# Fitting a minibinder to Ferredoxin III

The starting design, a 93-residue minibinder, could not be placed with any confidence on its target, bacterial Ferredoxin III. All structures here were computed, and each reported effect rests on a prediction of interface quality, not on a measurement.

Target sequence: MITGLTKGGAEWTPQFATHLDQSKCIGCGRCYKVCPRNVLDLVERELDDDNDDEDDNMMVMSLANPADCIGCGSCGRVCPKDCYTYAPA

Starting design: GILSYYYYQEGDIKIYLFYDENLNYVIEIIIDKKKKRVKVAIFKNVTKEKVEEVKKEAIEFLKEEGLKNIEVEEIDFEEDYGSYGIFEFYFNQ

Here is the predicted structure of the unmutated complex.
Amino acid sequence: MITGLTKGGAEWTPQFATHLDQSKCIGCGRCYKVCPRNVLDLVERELDDDNDDEDDNMMVMSLANPADCIGCGSCGRVCPKDCYTYAPA
Amino acid sequence: GILSYYYYQEGDIKIYLFYDENLNYVIEIIIDKKKKRVKVAIFKNVTKEKVEEVKKEAIEFLKEEGLKNIEVEEIDFEEDYGSYGIFEFYFNQ
């Protein structure tokens, strides 16, 4: 288990990203900017449905390599649409 | 000053999380010694004045951590959707 320390020396447990809800994602890239690892990948959406109401961003964030996550929680802190789910290791 | 923080390290990555007791703002400093970069992120209730204050405090903190030749590369500040600020620094040791 990876742990951090509080100012008083107590252990702090990282919260690792387990799921990214792409239906909420707007493709802004904020989480990609803050991630210190290679966990995330900004990719093109698959828009092959016959519904033409999907007119916002062609890009979406992918949780491409969750095993590389170090549990900092930064991606959720910057996400404007609350796309991320977390759990301890 | 520093009210409370968590500290975490794995390999070449050091992370410090600073917050006040009311969680009105959170400051995260991520030091990547392999890439020779630091990311500083400020979350929640971020103002332009707070961004400048944190930038100065972050530089002093990084010097105390032993980093040298610290240069600011990027400042990103947005007020929409839960205000945040991001700084990137280079350093050379």

## The binder's strands and the loop around position 80

The complex between the target and the Tyr6Val + Ile15Trp variant was predicted to be about as tight as with the starting design, which remained the running best. Neither had a reliable pose from which to read contacts.

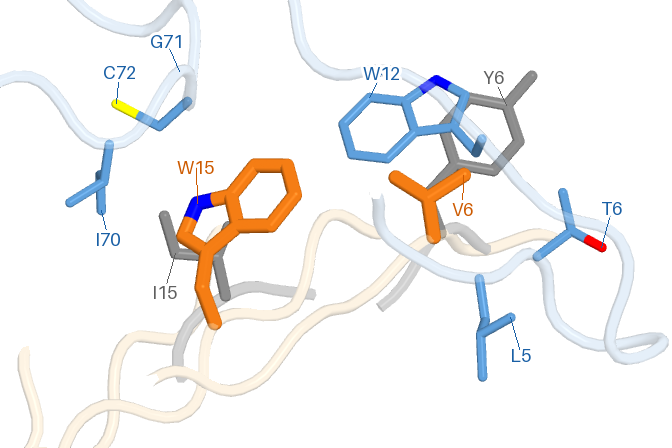
Tyr6Val + Ile15Trp near target Thr6, Trp12 and Ile70, with old side chains gray, new ones orange and target residues blue. Here and below, any dashes link polar atoms that lie close in one sampled model; some don't hold up in repeat predictions, and the text doesn't count them.

When Tyr5Phe + Leu17Phe was applied, modelled binding persisted essentially unchanged. These mutations also lay in the first two strands, and the binder's position stayed uncertain.

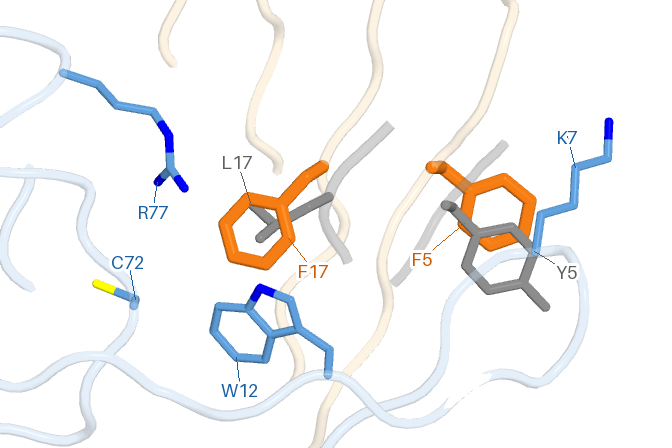
Tyr5Phe + Leu17Phe with target Lys7, Trp12, Cys72 and Arg77.

With Lys39Gln + Asp80Tyr, recognition was expected to continue much as before. Removing charges from the fourth strand and a loop still produced no settled pose.

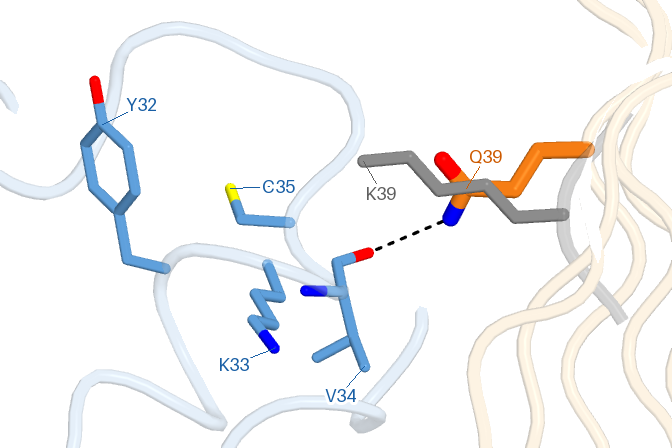
Lys39Gln with target Tyr32, Lys33, Val34 and Cys35.

Following Glu28Val + Gly82Val, predicted binding was greatly enhanced, and this became the running best. The binder now docked, with its loop residue Val82 against target Arg30, Val78 and Pro80, while Val28 in its third strand only grazed target Cys72, Ser74 and Arg77. One valine plausibly added hydrophobic packing and the other avoided burying a carboxylate, but their contributions were not separated.

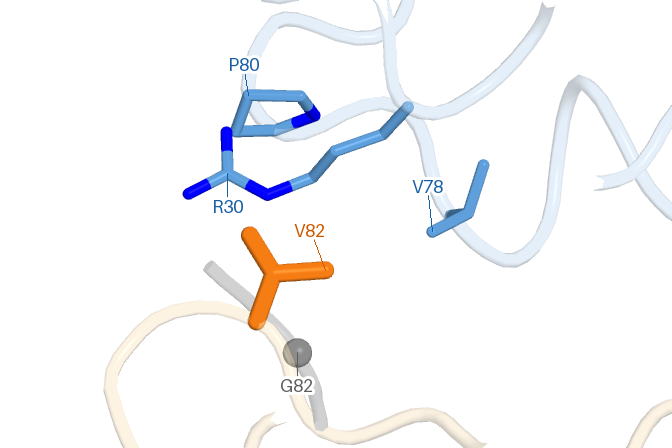
Gly82Val with target Arg30, Val78 and Pro80, the two binders overlaid.

## Around the target's helices and neighbouring loops

The Phe43Glu + Glu78Asp + Val82Gly variant was predicted to bind far less tightly than the running best, and it no longer docked reliably. Binder Phe43 had rested on target Ser74, Arg77 and Val78, and binder Glu78 had formed a salt bridge with target Arg30. Trading the ring for a charge, shortening the acid and removing the valine's packing could each have hurt.

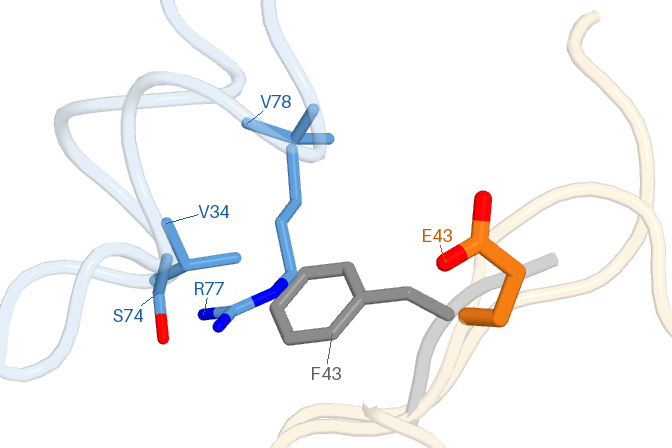
Phe43Glu overlaid on the earlier pose, with target Val34, Ser74, Arg77 and Val78.

When Lys39Tyr + Tyr81Thr was applied, modelled binding weakened sharply. Binder Lys39 had hydrogen-bonded to the target backbone at Lys33 and Cys35, where a helix ends and exposed carbonyls typically suit an ammonium group. Tyrosine stayed against target Pro36 but bonded to the backbone of target Val34 instead. In the binder's loop, the smaller Thr81 lost touch with target Pro80.

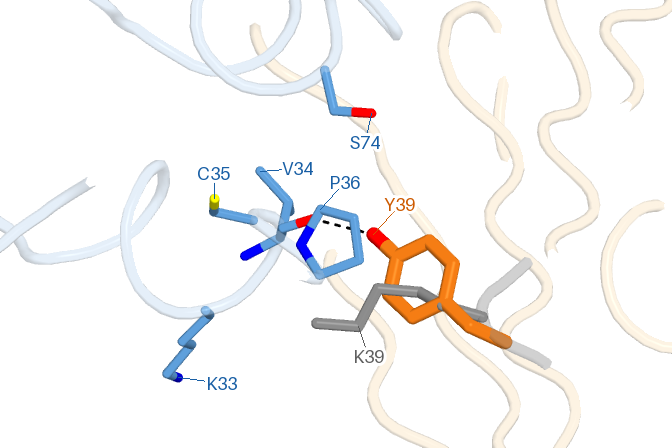
Lys39Tyr with target Lys33, Val34, Cys35 and Pro36.

With Tyr8Trp + Phe43His, recognition was expected to deteriorate severely. Tyr8, in the binder's first strand, had lain against target Ile2 and Pro14 and hydrogen-bonded to the backbone of target Ile70. The variant had no dependable pose, so the lost hydroxyl, the bulkier indole and the more polar ring at 43 were only suspects.

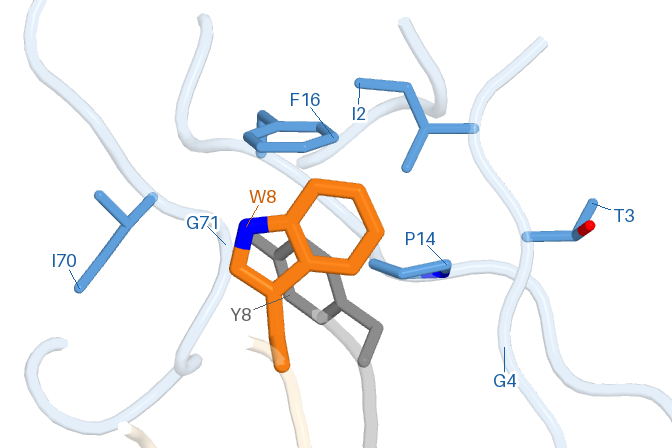
Tyr8Trp with target Ile2, Pro14, Phe16 and Ile70.

Following Lys39Arg + Tyr81Arg, predicted binding was greatly reduced, and the pose became uncertain. Arginine preserved the charge at binder position 39, but its broad tip may have fitted the backbone site poorly. The ring that had met target Pro80 was also gone.

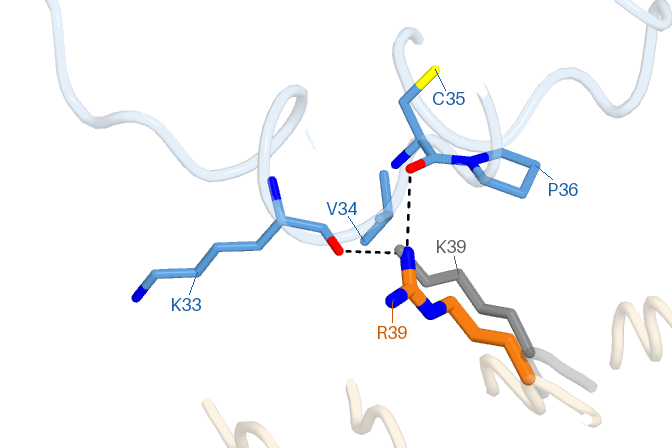
Lys39Arg with target Lys33, Val34, Cys35 and Pro36.

The complex with the Tyr8Gln + Glu78Asp variant was computed to be far looser than with the running best, and had no well-defined pose. Glutamine probably could not replace the aromatic packing, and the shorter aspartate may have struggled to reach target Arg30.

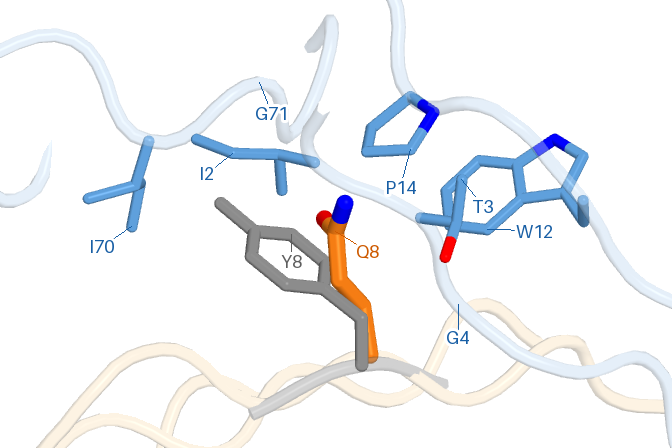
Tyr8Gln overlaid on the earlier pose, with target Ile2, Trp12, Pro14 and Ile70.

## The target's Ile70 loop and N-terminal segment

When Ile15Val + Tyr25Ile + Ile30Ser was applied, modelled binding strengthened, and all three mutations were carried forward. Binder Val15 still touched target Ile70, while binder Ser30 kept target Pro36 but released Ile70 and Cys72. Binder Ile25, where tyrosine had made no lasting contact, took over from its neighbour Val26 against target Arg77. Binder Tyr7 gained packing on target Leu5 and Thr6, and binder Tyr8 a hydrogen bond to the backbone of target Gly71. Perhaps the smaller side chains let the first strand settle closer.

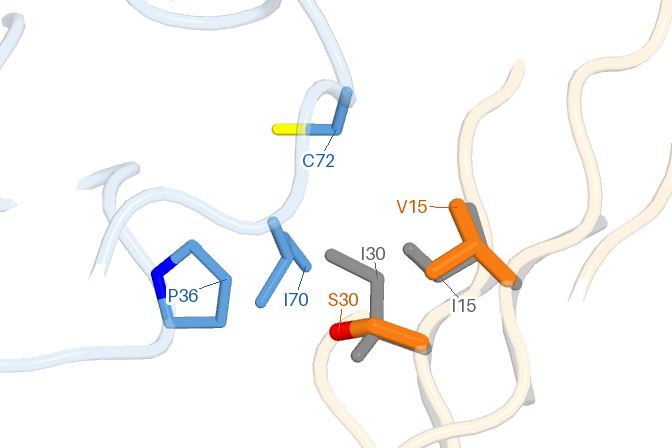
Ile15Val + Ile30Ser with target Pro36, Ile70 and Cys72.

With Ile2Lys + Tyr6Ile + Tyr8Arg, recognition was expected to deteriorate badly. Binder position 2 made no stable contact either way, and binder Ile6 lost target Thr6. Binder Arg8 kept the bond to target Ile70 but lost the tyrosine's bonds to the Gly71 and Cys72 backbone and its packing on target Gly4 and Trp12. The main-chain hydrogen bonds from binder Tyr5 and Tyr7 to target Lys7 and Leu5 also vanished, suggesting that the replaced rings had helped hold that pairing.

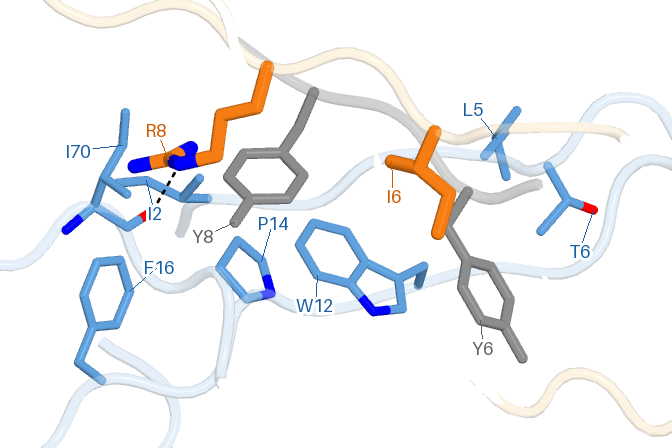
Tyr6Ile + Tyr8Arg with target Thr6, Trp12, Pro14 and Ile70.

Following Glu10His + Ile86Trp, predicted binding was reduced. Binder Glu10 had touched only target Ile70, and histidine added target Ile2, Phe16 and a bond to the Cys69 backbone. In the binder's sixth strand, Trp86 met target Lys33 and Val34 as isoleucine had. However, binder Glu78 switched its salt bridge from target Arg30 to Lys33, which binder Asp76 released. That rearrangement may have outweighed the new contacts.

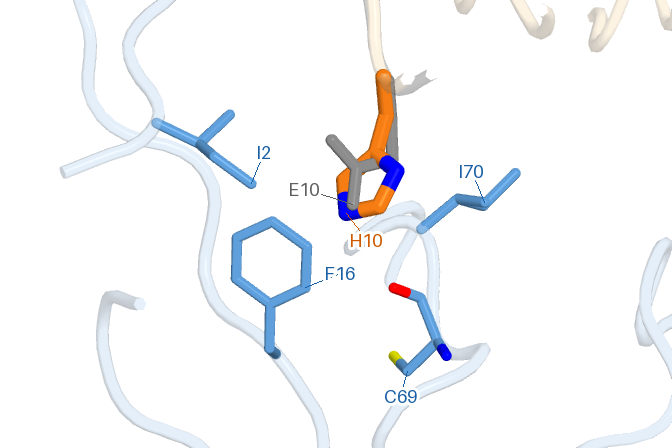
Glu10His with target Ile2, Phe16, Cys69 and Ile70.

## Across the face of the binder's sheet

The Ile25Leu + Lys39Arg + Asp76Asn variant was predicted to bind far less tightly than the running best. Binder Arg39 lost the bond to target Cys35, neutral Asn76 gave up the salt bridge to target Lys33, and Leu25 exchanged packing on target Arg77 for a backbone hydrogen bond. The whole binder shifted, and its Tyr7 came unpaired from target Leu5.

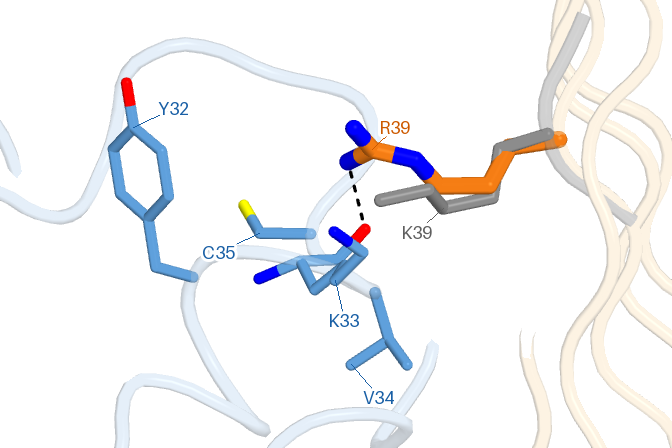
Lys39Arg with target Tyr32, Lys33, Val34 and Cys35, the two binders overlaid.

When Glu10Ala + Tyr84His was applied, modelled binding weakened greatly. Binder Ala10 still touched target Ile70, while His84 in the sixth strand kept target Val78 but lost Arg30. Binder Val82 and Ile25 also left target Pro80 and Arg77, respectively. Looser packing along the helices was a possible cause, although other contacts formed there.

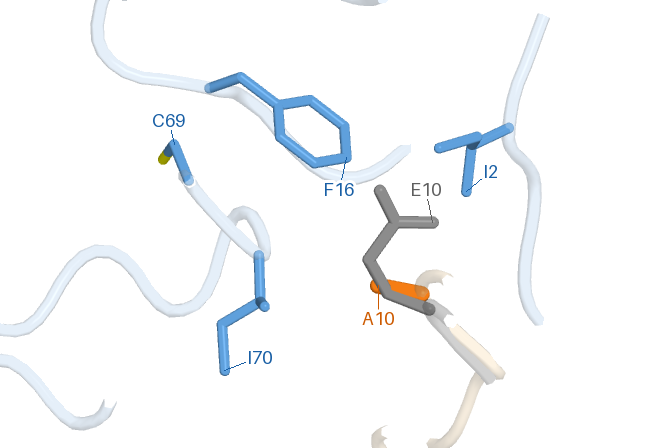
Glu10Ala with target Ile2, Phe16, Cys69 and Ile70.

With Glu10Lys + Glu21Lys, recognition was expected to improve, and this became the running best. Binder Lys10 left target Ile70 to lie along target Ile2 and Phe16 and hydrogen-bond to the backbone of Ala67 and Cys69. Lysine can donate to carbonyls, as glutamate cannot. Binder Lys21, in a loop, made no more contact than the glutamate had, so position 10 was the likelier source of the gain, though a net charge effect remained possible.

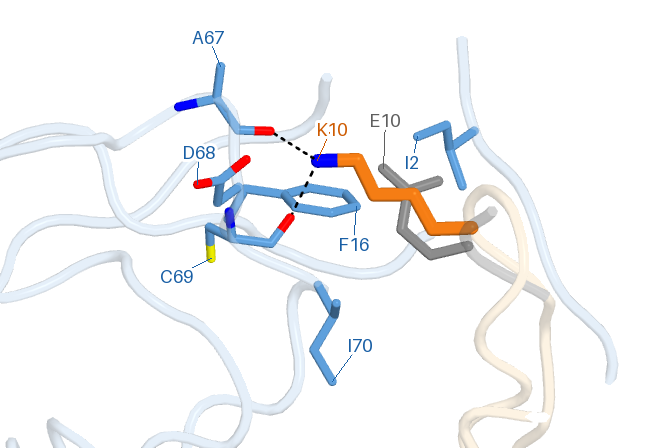
Glu10Lys with target Ile2, Phe16, Ala67 and Cys69.

Following Ile13Tyr + Val15Thr + Asp76Tyr, predicted binding was much reduced. In the binder's second strand, Tyr13 kept the packing on target Arg37 and Ile70 and added a hydrogen bond to Arg37, while Thr15 moved from target Ile70 to Cys72. Binder Tyr76 touched target Lys33 but could not form the salt bridge. Losing that charge pair and the nonpolar contact at 15 may have cost more than the new bond returned.

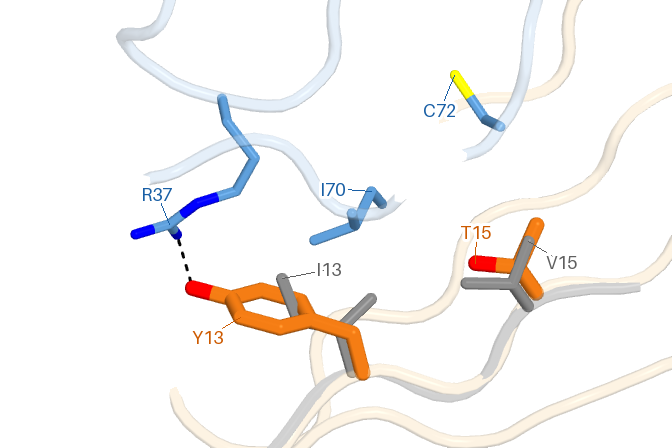
Ile13Tyr + Val15Thr with target Arg37, Ile70 and Cys72.

The complex with the Ser4Asn + Val28Pro variant was computed to be far looser than with the running best. Binder position 4 only brushed target Lys7 either way. Binder Pro28 packed against target Pro36 and Cys72, but binder Tyr8 lost its bonds to target Gly71 and Cys72. Proline lacks a backbone NH and may have distorted the sheet.

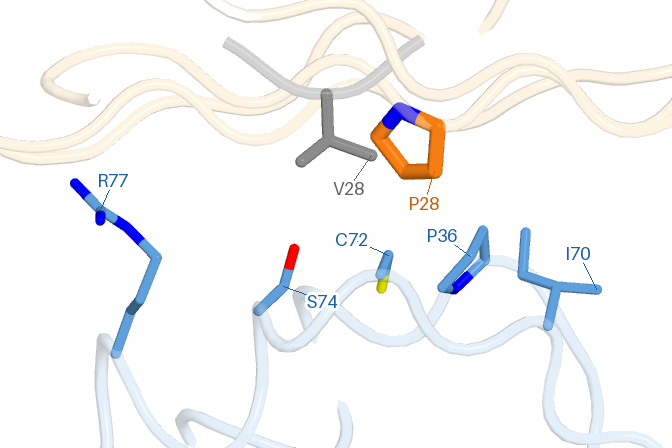
Val28Pro with target Pro36, Ile70, Cys72, Ser74 and Arg77.

## The whole interface

The best design overall carried Glu10Lys + Ile15Val + Glu21Lys + Tyr25Ile + Glu28Val + Ile30Ser + Gly82Val. It had a confidently modelled interface and was predicted to bind far better than the start.

Final design: GILSYYYYQKGDIKVYLFYDKNLNIVIVISIDKKKKRVKVAIFKNVTKEKVEEVKKEAIEFLKEEGLKNIEVEEIDFEEDYVSYGIFEFYFNQ

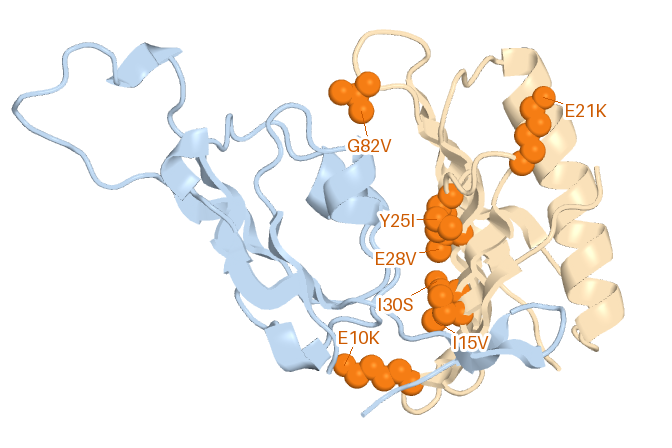
The final complex, with the target pale blue, the binder pale orange and side chains that differ from the start as orange spheres.

Because mutations always came in groups, preferences at single positions are inferences. The predictions favored a binder that hydrogen-bonded to the target's backbone. Binder Tyr5 and Tyr7 paired through their main chain with target Lys7 and Leu5, binder Tyr8 reached target Ile70 to Cys72, and binder lysines 10 and 39 engaged the ends of target helices.

They also favored nonpolar or aromatic side chains at binder positions 25, 43, 81, 82 and 84, covering target Arg30, Val34, Arg77, Val78 and Pro80. Alongside these, binder Asp76 and Glu78 met the charges of target Lys33 and Arg30, and compact, uncharged residues suited binder positions 15, 28 and 30.

The changes to avoid, on these predictions, were replacing binder Tyr8 or Phe43, exchanging Lys39 even for arginine, neutralizing Asp76 or shortening Glu78, and putting proline in the third strand. New contacts at one site did not ensure better predicted binding when established ones were lost elsewhere.